The target is an HTH cro/C1-type domain-containing protein.

Target sequence: MSTQHQKWNELVKQKMAERNWNNADLAQTIGFKRTSSVITELFNIGKGSDDLKLKISKKLGISESWEKFEE

Starting antibody Fv, with heavy (HC) and light (LC) chains each numbered sequentially: VH: DVQLQESGPGLVKPSQSLSLTCTVTGYSSKGYSNWNWIRQFPGNELEWMGYISSLGKTKYNPSLKSRISITRDTSKNQFFLQLNPVTTEDTATYYCARHDYNTDMLDYWGQGTLVTVSA VL: DIKMTQSPSLMSASPGEKVTMTCSASSSIDDIYWYQQKPRSSPKPWIYLTSRLASGVPARFSGSGSGTSYSLTISSMEAEDAATYYCQQAVEYPYTFGAGTKLEIK

Here is the predicted structure of the unmutated complex.
Amino acid sequence: MSTQHQKWNELVKQKMAERNWNNADLAQTIGFKRTSSVITELFNIGKGSDDLKLKISKKLGISESWEKFEE
Amino acid sequence: DVQLQESGPGLVKPSQSLSLTCTVTGYSSKGYSNWNWIRQFPGNELEWMGYISSLGKTKYNPSLKSRISITRDTSKNQFFLQLNPVTTEDTATYYCARHDYNTDMLDYWGQGTLVTVSA
Amino acid sequence: DIKMTQSPSLMSASPGEKVTMTCSASSSIDDIYWYQQKPRSSPKPWIYLTSRLASGVPARFSGSGSGTSYSLTISSMEAEDAATYYCQQAVEYPYTFGAGTKLEIK
């Protein structure tokens, strides 16, 4: 999993912690069933489309470009 | 590695308050985690009690409602359980544990501390 | 609350035997989690996302299932596998555990 993906993951987790959300809460907010493992798979092995990541970023108010996460 | 250790009185009288401390040591991610209390009854049933997040947000098992409070001391890497009032049905081994977002499991547990509620 | 039901509550196996235990959820979920607990010890992460082995778990362990029906399998029992195994769901608060399957060595 790339350093860029790892940094983005940590920002997502920060935004979730601010909202007191677990992975199921995030899944539901972006249109999946709460019982879905989609968020855990994203965090664990980086599985997920660019569309999924953009939807998450939009919902959480993450506006930073991918270039910031490359370092 | 992260290590967790529970401490507090092993004997509490009914109608009093149960207070426990979890001390976190070792290499810990500075990332965002939920710090949980779980208890195990004498019949071995496990019950998730609640957590406090790295940002001080709490979530509690509804079965414990107004009896539970989880707090933290951010300067000492400690978090605390208070259960008030207690009855003999609260006799259990109490664990603290870290939730890992990457696996969605409770990945590090303390050794547990037995609390007996008895007159 | 999602209720997790484990079966059997107690079982025994000889060294080398195949062991299978089950966990049922009261409503459909994508994945479950398993913990191993030995006497006088805390539970340990064992299997996550239904089938992924936690760090240090021997390859003789496997997990499977979907929806409401899940299982943990040991392909060849070893004495060190004697323990209690708990399943857990992590999608709905409160988090809930099964009552455990105690596995003994014959």
């Amino acid at each position: 999993m790339s350093t860029q993906h790892q940094k983005w993951n940590e920002l997502v987790k920060q935004k979730m912690a601010e909202r007191n959300w677990n992975n199921a809460d995030l899944a539901q907010t972006i249109g999946f069933k709460r019982t879905s493992s989609v968020i855990t798979e994203l965090f664990n092995i980086g599985k997920g489309s660019d569309d999924l990541k953009l939807k998450i970023s939009k919902k959480l108010g993450i506006s930073e470009s991918w270039e910031k996460f490359e370092e | 590695d992260v290590q967790l250790q529970e401490s507090g009185p092993g004997l509490v009288k009914p109608s009093q308050s149960l207070s426990l401390t979890c001390t976190v040591t070792g290499y810990s991610s500075k990332g965002y985690s939920n710090w949980n209390w779980i208890r195990q009854f004498p019949g071995n049933e496990l019950e998730w009690m609640g957590y406090i997040s790295s940002l001080g947000k709490t979530k509690y098992n509804p079965s414990l409602k107004s009896r539970i409070s989880i707090t933290r001391d951010t300067s000492k890497n400690q978090f605390f359980l208070q259960l008030n009032p207690v009855t003999t049905e609260d006799t259990a081994t109490y664990y603290c544990a870290r939730h890992d977002y990457n696996t969605d499991m409770l990945d590090y547990w303390g050794q547990g501390t037995l609390v007996t509620v008895s007159a | 609350d999602i209720k997790m039901t484990q079966s059997p509550s107690l079982m025994s196996a000889s060294p080398g035997e195949k062991v299978t235990m089950t966990c049922s959820a009261s409503s459909s979920i994508d994945d479950i989690y398993w913990y191993q607990q030995k006497p006088r010890s805390s539970p340990k992460p064992w299997i996550y996302l239904t089938s992924r082995l936690a760090s240090g778990v021997p390859a003789r362990f496997s997990g499977s299932g979907s929806g409401t029906s899940y299982s943990l399998t040991i392909s060849s029992m070893e004495a060190e596998d004697a323990a209690t195994y708990y399943c857990q769901q992590a999608v709905e608060y409160p988090y809930t555990f099964g009552a455990g399957t105690k596995l003994e060595i014959k």

All structures and outcomes here come from computed predictions of the interface, not from measurement.

Problem: LC Asp30, in CDR-L1, lies against target Thr35 and Ser36 and hydrogen-bonds to the backbone of Thr35 and Ser37. What does mutating Asp30 to Tyr do?

Solution: It is predicted to be neutral, so the starting design remains the current lead. Tyr loses those bonds but spreads across target Thr35, Ser36, Ser37 and Thr40, and the broader contact may compensate.

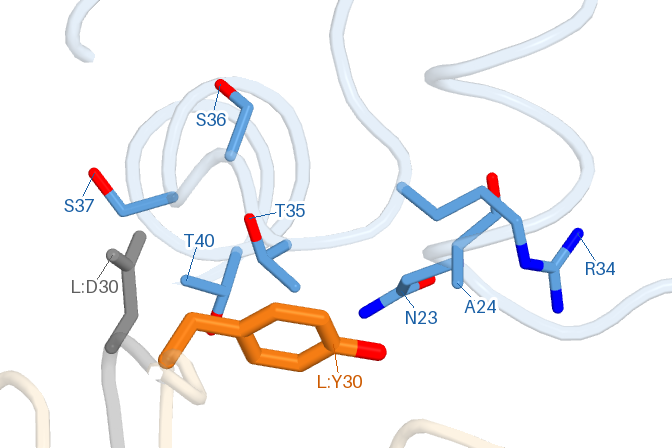
LC Asp30 to Tyr near target Thr35, Ser36, Ser37 and Thr40, with the old side chain gray, the new one orange and target residues blue. Throughout, dashed lines are the polar contacts of just the one model drawn; a bond that most other predictions lack is treated as absent in the text.

Problem: HC Asn102, in CDR-H3, hydrogen-bonds to target Lys13 and, through a backbone bond, to Asn44. How does Asn102 to Asp fare?

Solution: Predicted affinity increases, and this design becomes the current lead. Asp keeps the Asn44 bond and forms a salt bridge with Lys13. It probably helps by adding a complementary charge with little change in shape.

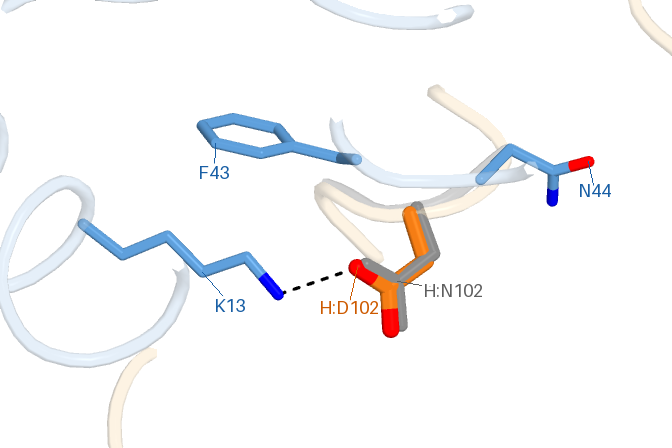
HC Asn102 to Asp beside target Lys13, Phe43 and Asn44.

Problem: HC Thr58, in CDR-H2, makes a backbone hydrogen bond to target Asn20. What follows from Thr58 to Val?

Solution: The mutation is predicted to be harmless but brings no gain, and is not kept. The bond persists, presumably because it needs no side-chain hydroxyl.

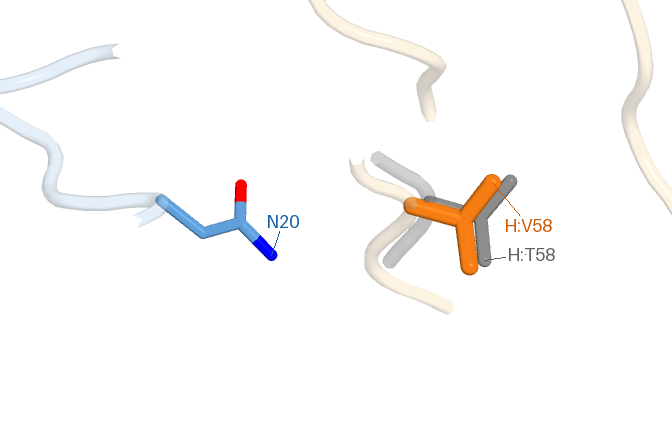
HC Thr58 to Val near target Asn20.

Problem: HC Tyr101, in CDR-H3, rests against target Lys13, Met16 and Phe43, with a backbone hydrogen bond to Asn23. What about Tyr101 to Glu?

Solution: The predicted loss is large, so Tyr stays. No reliable binding arrangement emerges. Even with Lys13 nearby, a carboxylate probably suits the nonpolar Met16 and Phe43 poorly.

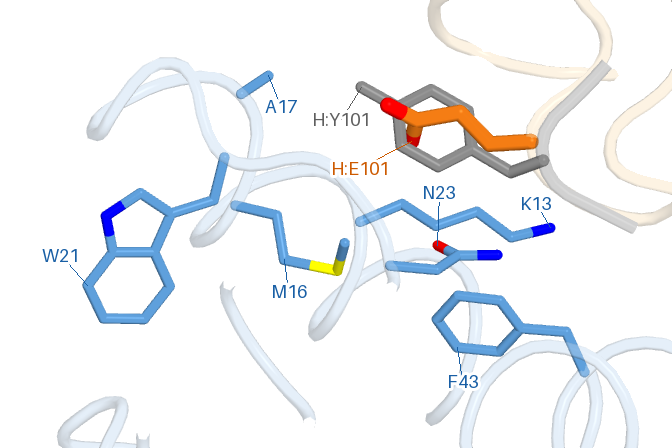
HC Tyr101 to Glu among target Lys13, Met16, Asn23 and Phe43.

Problem: HC Tyr32, in CDR-H1, leans on Lys13 and Gln14 in a target helix. What is the effect of Tyr32 to Ile?

Solution: It is predicted to be deleterious and is dropped. The antibody cannot be placed with confidence. A shorter, branched, wholly nonpolar side chain may fit these long polar residues less well.

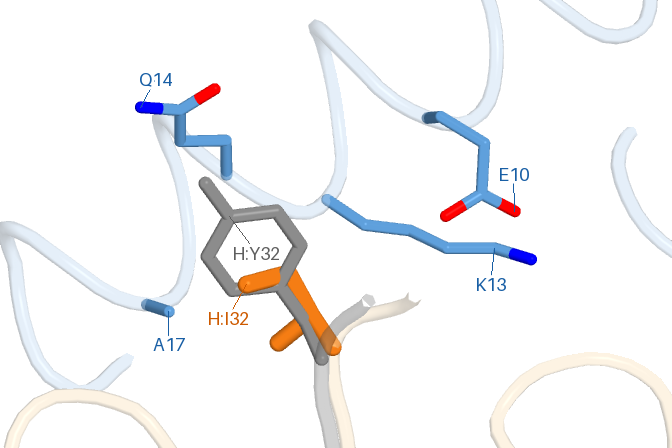
HC Tyr32 to Ile near target Lys13 and Gln14.

Problem: HC Lys57, in CDR-H2, touches target Asn20 and hydrogen-bonds to the backbone of Glu18. How does Lys57 to Ile compare?

Solution: The modelled interaction gets much weaker, and Lys is retained. The complex has no dependable geometry. Ile lacks both the reach and the amino group of Lys, which likely matter at this helix end.

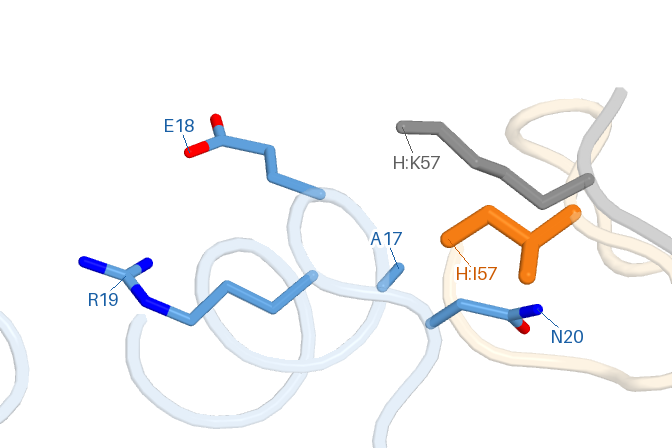
HC Lys57 to Ile near target Glu18 and Asn20.

Problem: HC Tyr51, in CDR-H2, hydrogen-bonds to Asn20 in a target loop. What comes of Tyr51 to His?

Solution: A large predicted gain makes this the current lead, carrying His51 with Asp102. His also bonds to Asn20. Elsewhere, HC Asp104 trades its hydrogen bond to target Thr40 for one to Ser36 and touches Asn23, while LC Asp30 replaces its backbone-to-backbone bond with Thr35 by another hydrogen bond to that residue. The smaller ring may let the antibody settle differently, though the local contact does not explain the gain.

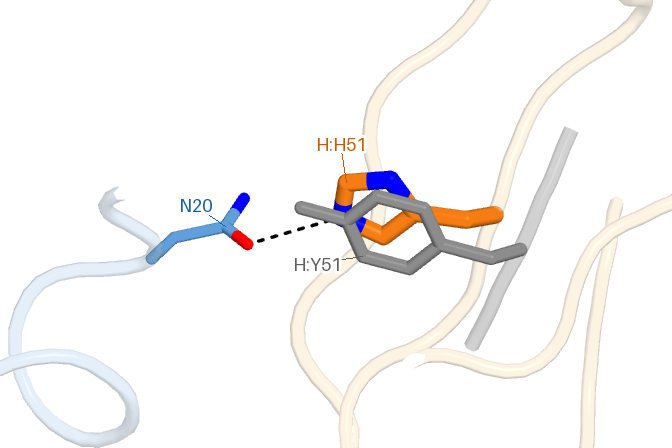
HC Tyr51 to His beside target Asn20.

Problem: HC Tyr32 still lies against target Lys13 and Gln14. What does Tyr32 to Phe do?

Solution: Predicted affinity decreases, so the current lead stands. Phe touches the same residues, although the distant salt bridge between LC Glu92 and target Arg34 disappears. The hydroxyl seems to matter, but the local contacts do not show why.

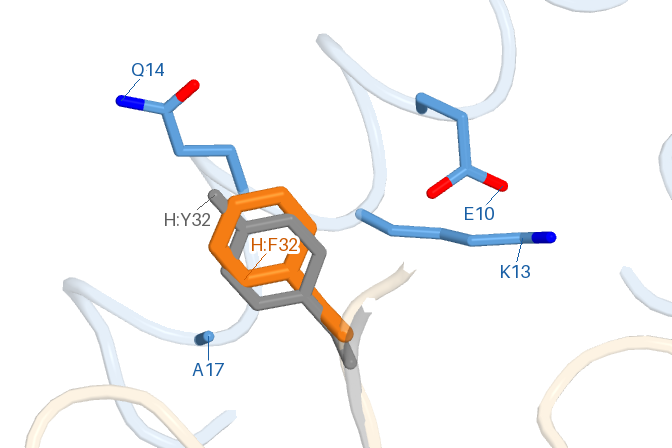
HC Tyr32 to Phe near target Lys13 and Gln14.

Problem: At the same site beside target Lys13 and Gln14, how does HC Tyr32 to Arg fare?

Solution: It is predicted to be very harmful and is discarded. No convincing complex results. Arg removes the ring and brings positive charge near Lys13, which may repel it.

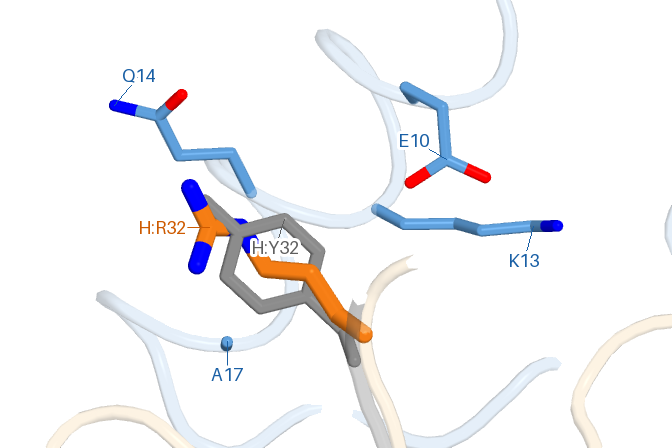
HC Tyr32 to Arg near target Glu10, Lys13 and Gln14.

Problem: LC Leu49, in CDR-L2, sits against target Ser37 and Thr40. What happens with Leu49 to Tyr?

Solution: Predicted affinity falls sharply, and Leu stays. The binding mode becomes uncertain. There may be too little room for a long, rigid ring against this helix.

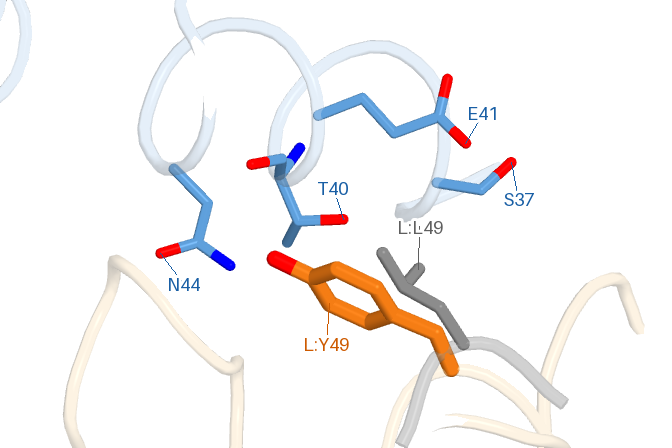
LC Leu49 to Tyr near target Ser37, Thr40, Glu41 and Asn44.

Problem: LC Tyr95, in CDR-L3, hydrogen-bonds to target Asn22. What does Tyr95 to His bring?

Solution: The result is a large predicted loss, leaving the current lead unchanged. His only grazes Asn22, and LC Asp30 loses hydrogen bonds to target Thr35 and Ser37. His is probably too short to stand in for the Tyr hydroxyl.

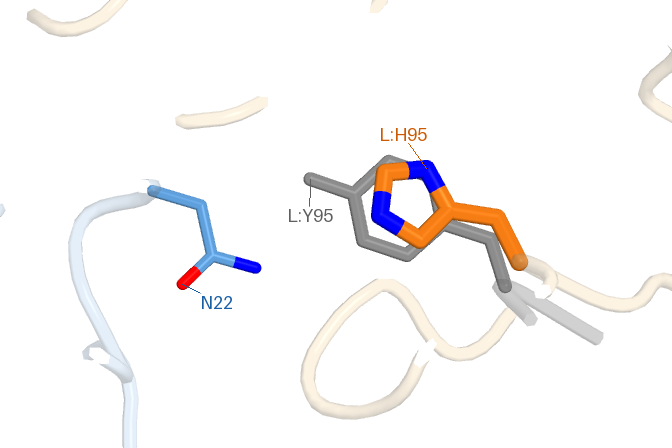
LC Tyr95 to His near target Asn22.

Problem: HC Leu55, in CDR-H2, covers target Ala17 and Glu18. How does Leu55 to Tyr compare?

Solution: Predicted affinity is about the same, and the mutation is not adopted. Tyr keeps both contacts and hydrogen-bonds to target Gln14. Losses elsewhere, including the salt bridge between LC Glu92 and target Arg34, may offset that addition.

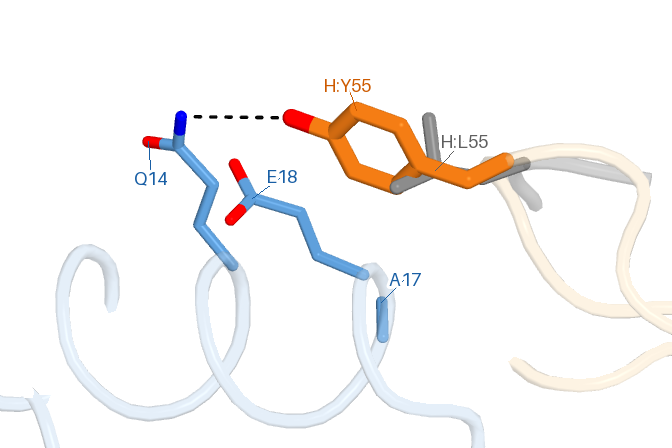
HC Leu55 to Tyr against target Gln14, Ala17 and Glu18.

Problem: In the current lead, LC Asp30 touches target Thr35 and hydrogen-bonds to Thr35 and Ser37, including the Ser37 backbone. What about Asp30 to Gln?

Solution: The modelled interaction weakens greatly, so Asp remains. Gln still touches Thr35 but makes none of those bonds. It apparently offers neither the compact bonding of Asp nor the broad surface that Tyr supplied in the earlier background.

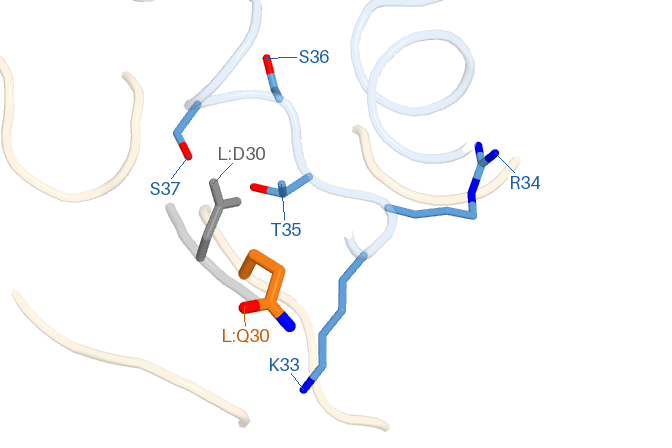
LC Asp30 to Gln near target Thr35, Ser36 and Ser37.

Problem: HC Tyr101 contacts target Lys13, Met16 and Phe43 and has a backbone bond to Asn23. What follows from Tyr101 to Leu?

Solution: The mutation is predicted to be harmful and is set aside. Leu preserves the contacts with Lys13, Phe43 and Asn23 but misses Met16. Nonpolar character seems to hold the arrangement together, while the larger ring fills the site better.

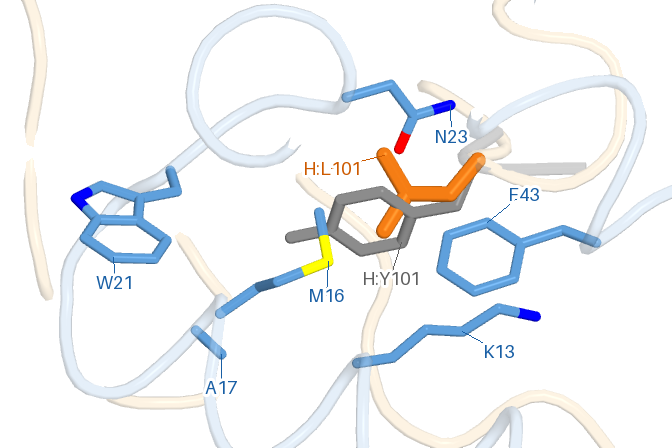
HC Tyr101 to Leu among target Lys13, Met16, Asn23 and Phe43.

Problem: In that same site, formed by target Lys13, Met16, Asn23 and Phe43, what does HC Tyr101 to Asp do?

Solution: It is predicted to be strongly deleterious, and Tyr is kept. As with Glu, no trustworthy binding geometry appears. A short, charged side chain likely leaves the nonpolar surface poorly covered.

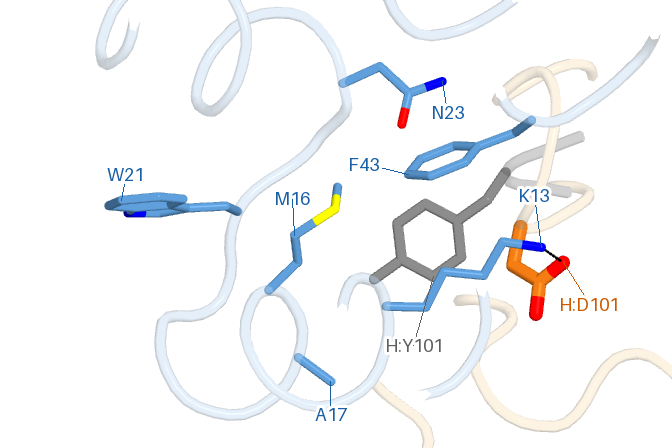
HC Tyr101 to Asp among target Lys13, Met16, Asn23 and Phe43.

The best design combines HC Asn102 to Asp with HC Tyr51 to His. It shows a large predicted gain over the start, with a moderately confident interface.

Final sequence: VH: DVQLQESGPGLVKPSQSLSLTCTVTGYSSKGYSNWNWIRQFPGNELEWMGHISSLGKTKYNPSLKSRISITRDTSKNQFFLQLNPVTTEDTATYYCARHDYDTDMLDYWGQGTLVTVSA VL: DIKMTQSPSLMSASPGEKVTMTCSASSSIDDIYWYQQKPRSSPKPWIYLTSRLASGVPARFSGSGSGTSYSLTISSMEAEDAATYYCQQAVEYPYTFGAGTKLEIK

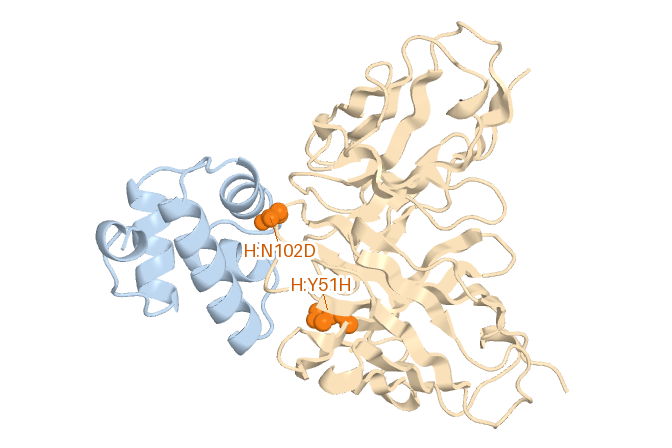
The final complex, with the target pale blue, the antibody pale orange and the mutated side chains as orange spheres.

Around target Lys13, the predictions favor an acid at HC 102, with Tyr at HC 101 reaching Met16 and Phe43 and Tyr at HC 32 lying against Gln14. Around target Asn20, they favor His at HC 51 and the long, polar Lys at HC 57. On the light chain, they favor Tyr95 to reach target Asn22, Asp30 to bond with Thr35 and Ser37, and a compact Leu49 against Ser37 and Thr40.

Val at HC 58, Tyr at HC 55 and, in the starting design, Tyr at LC 30 are tolerated without predicted benefit. The predictions argue against acids or Leu at HC 101, against Ile, Phe and especially Arg at HC 32, and against Ile at HC 57, Gln at LC 30, Tyr at LC 49 and His at LC 95.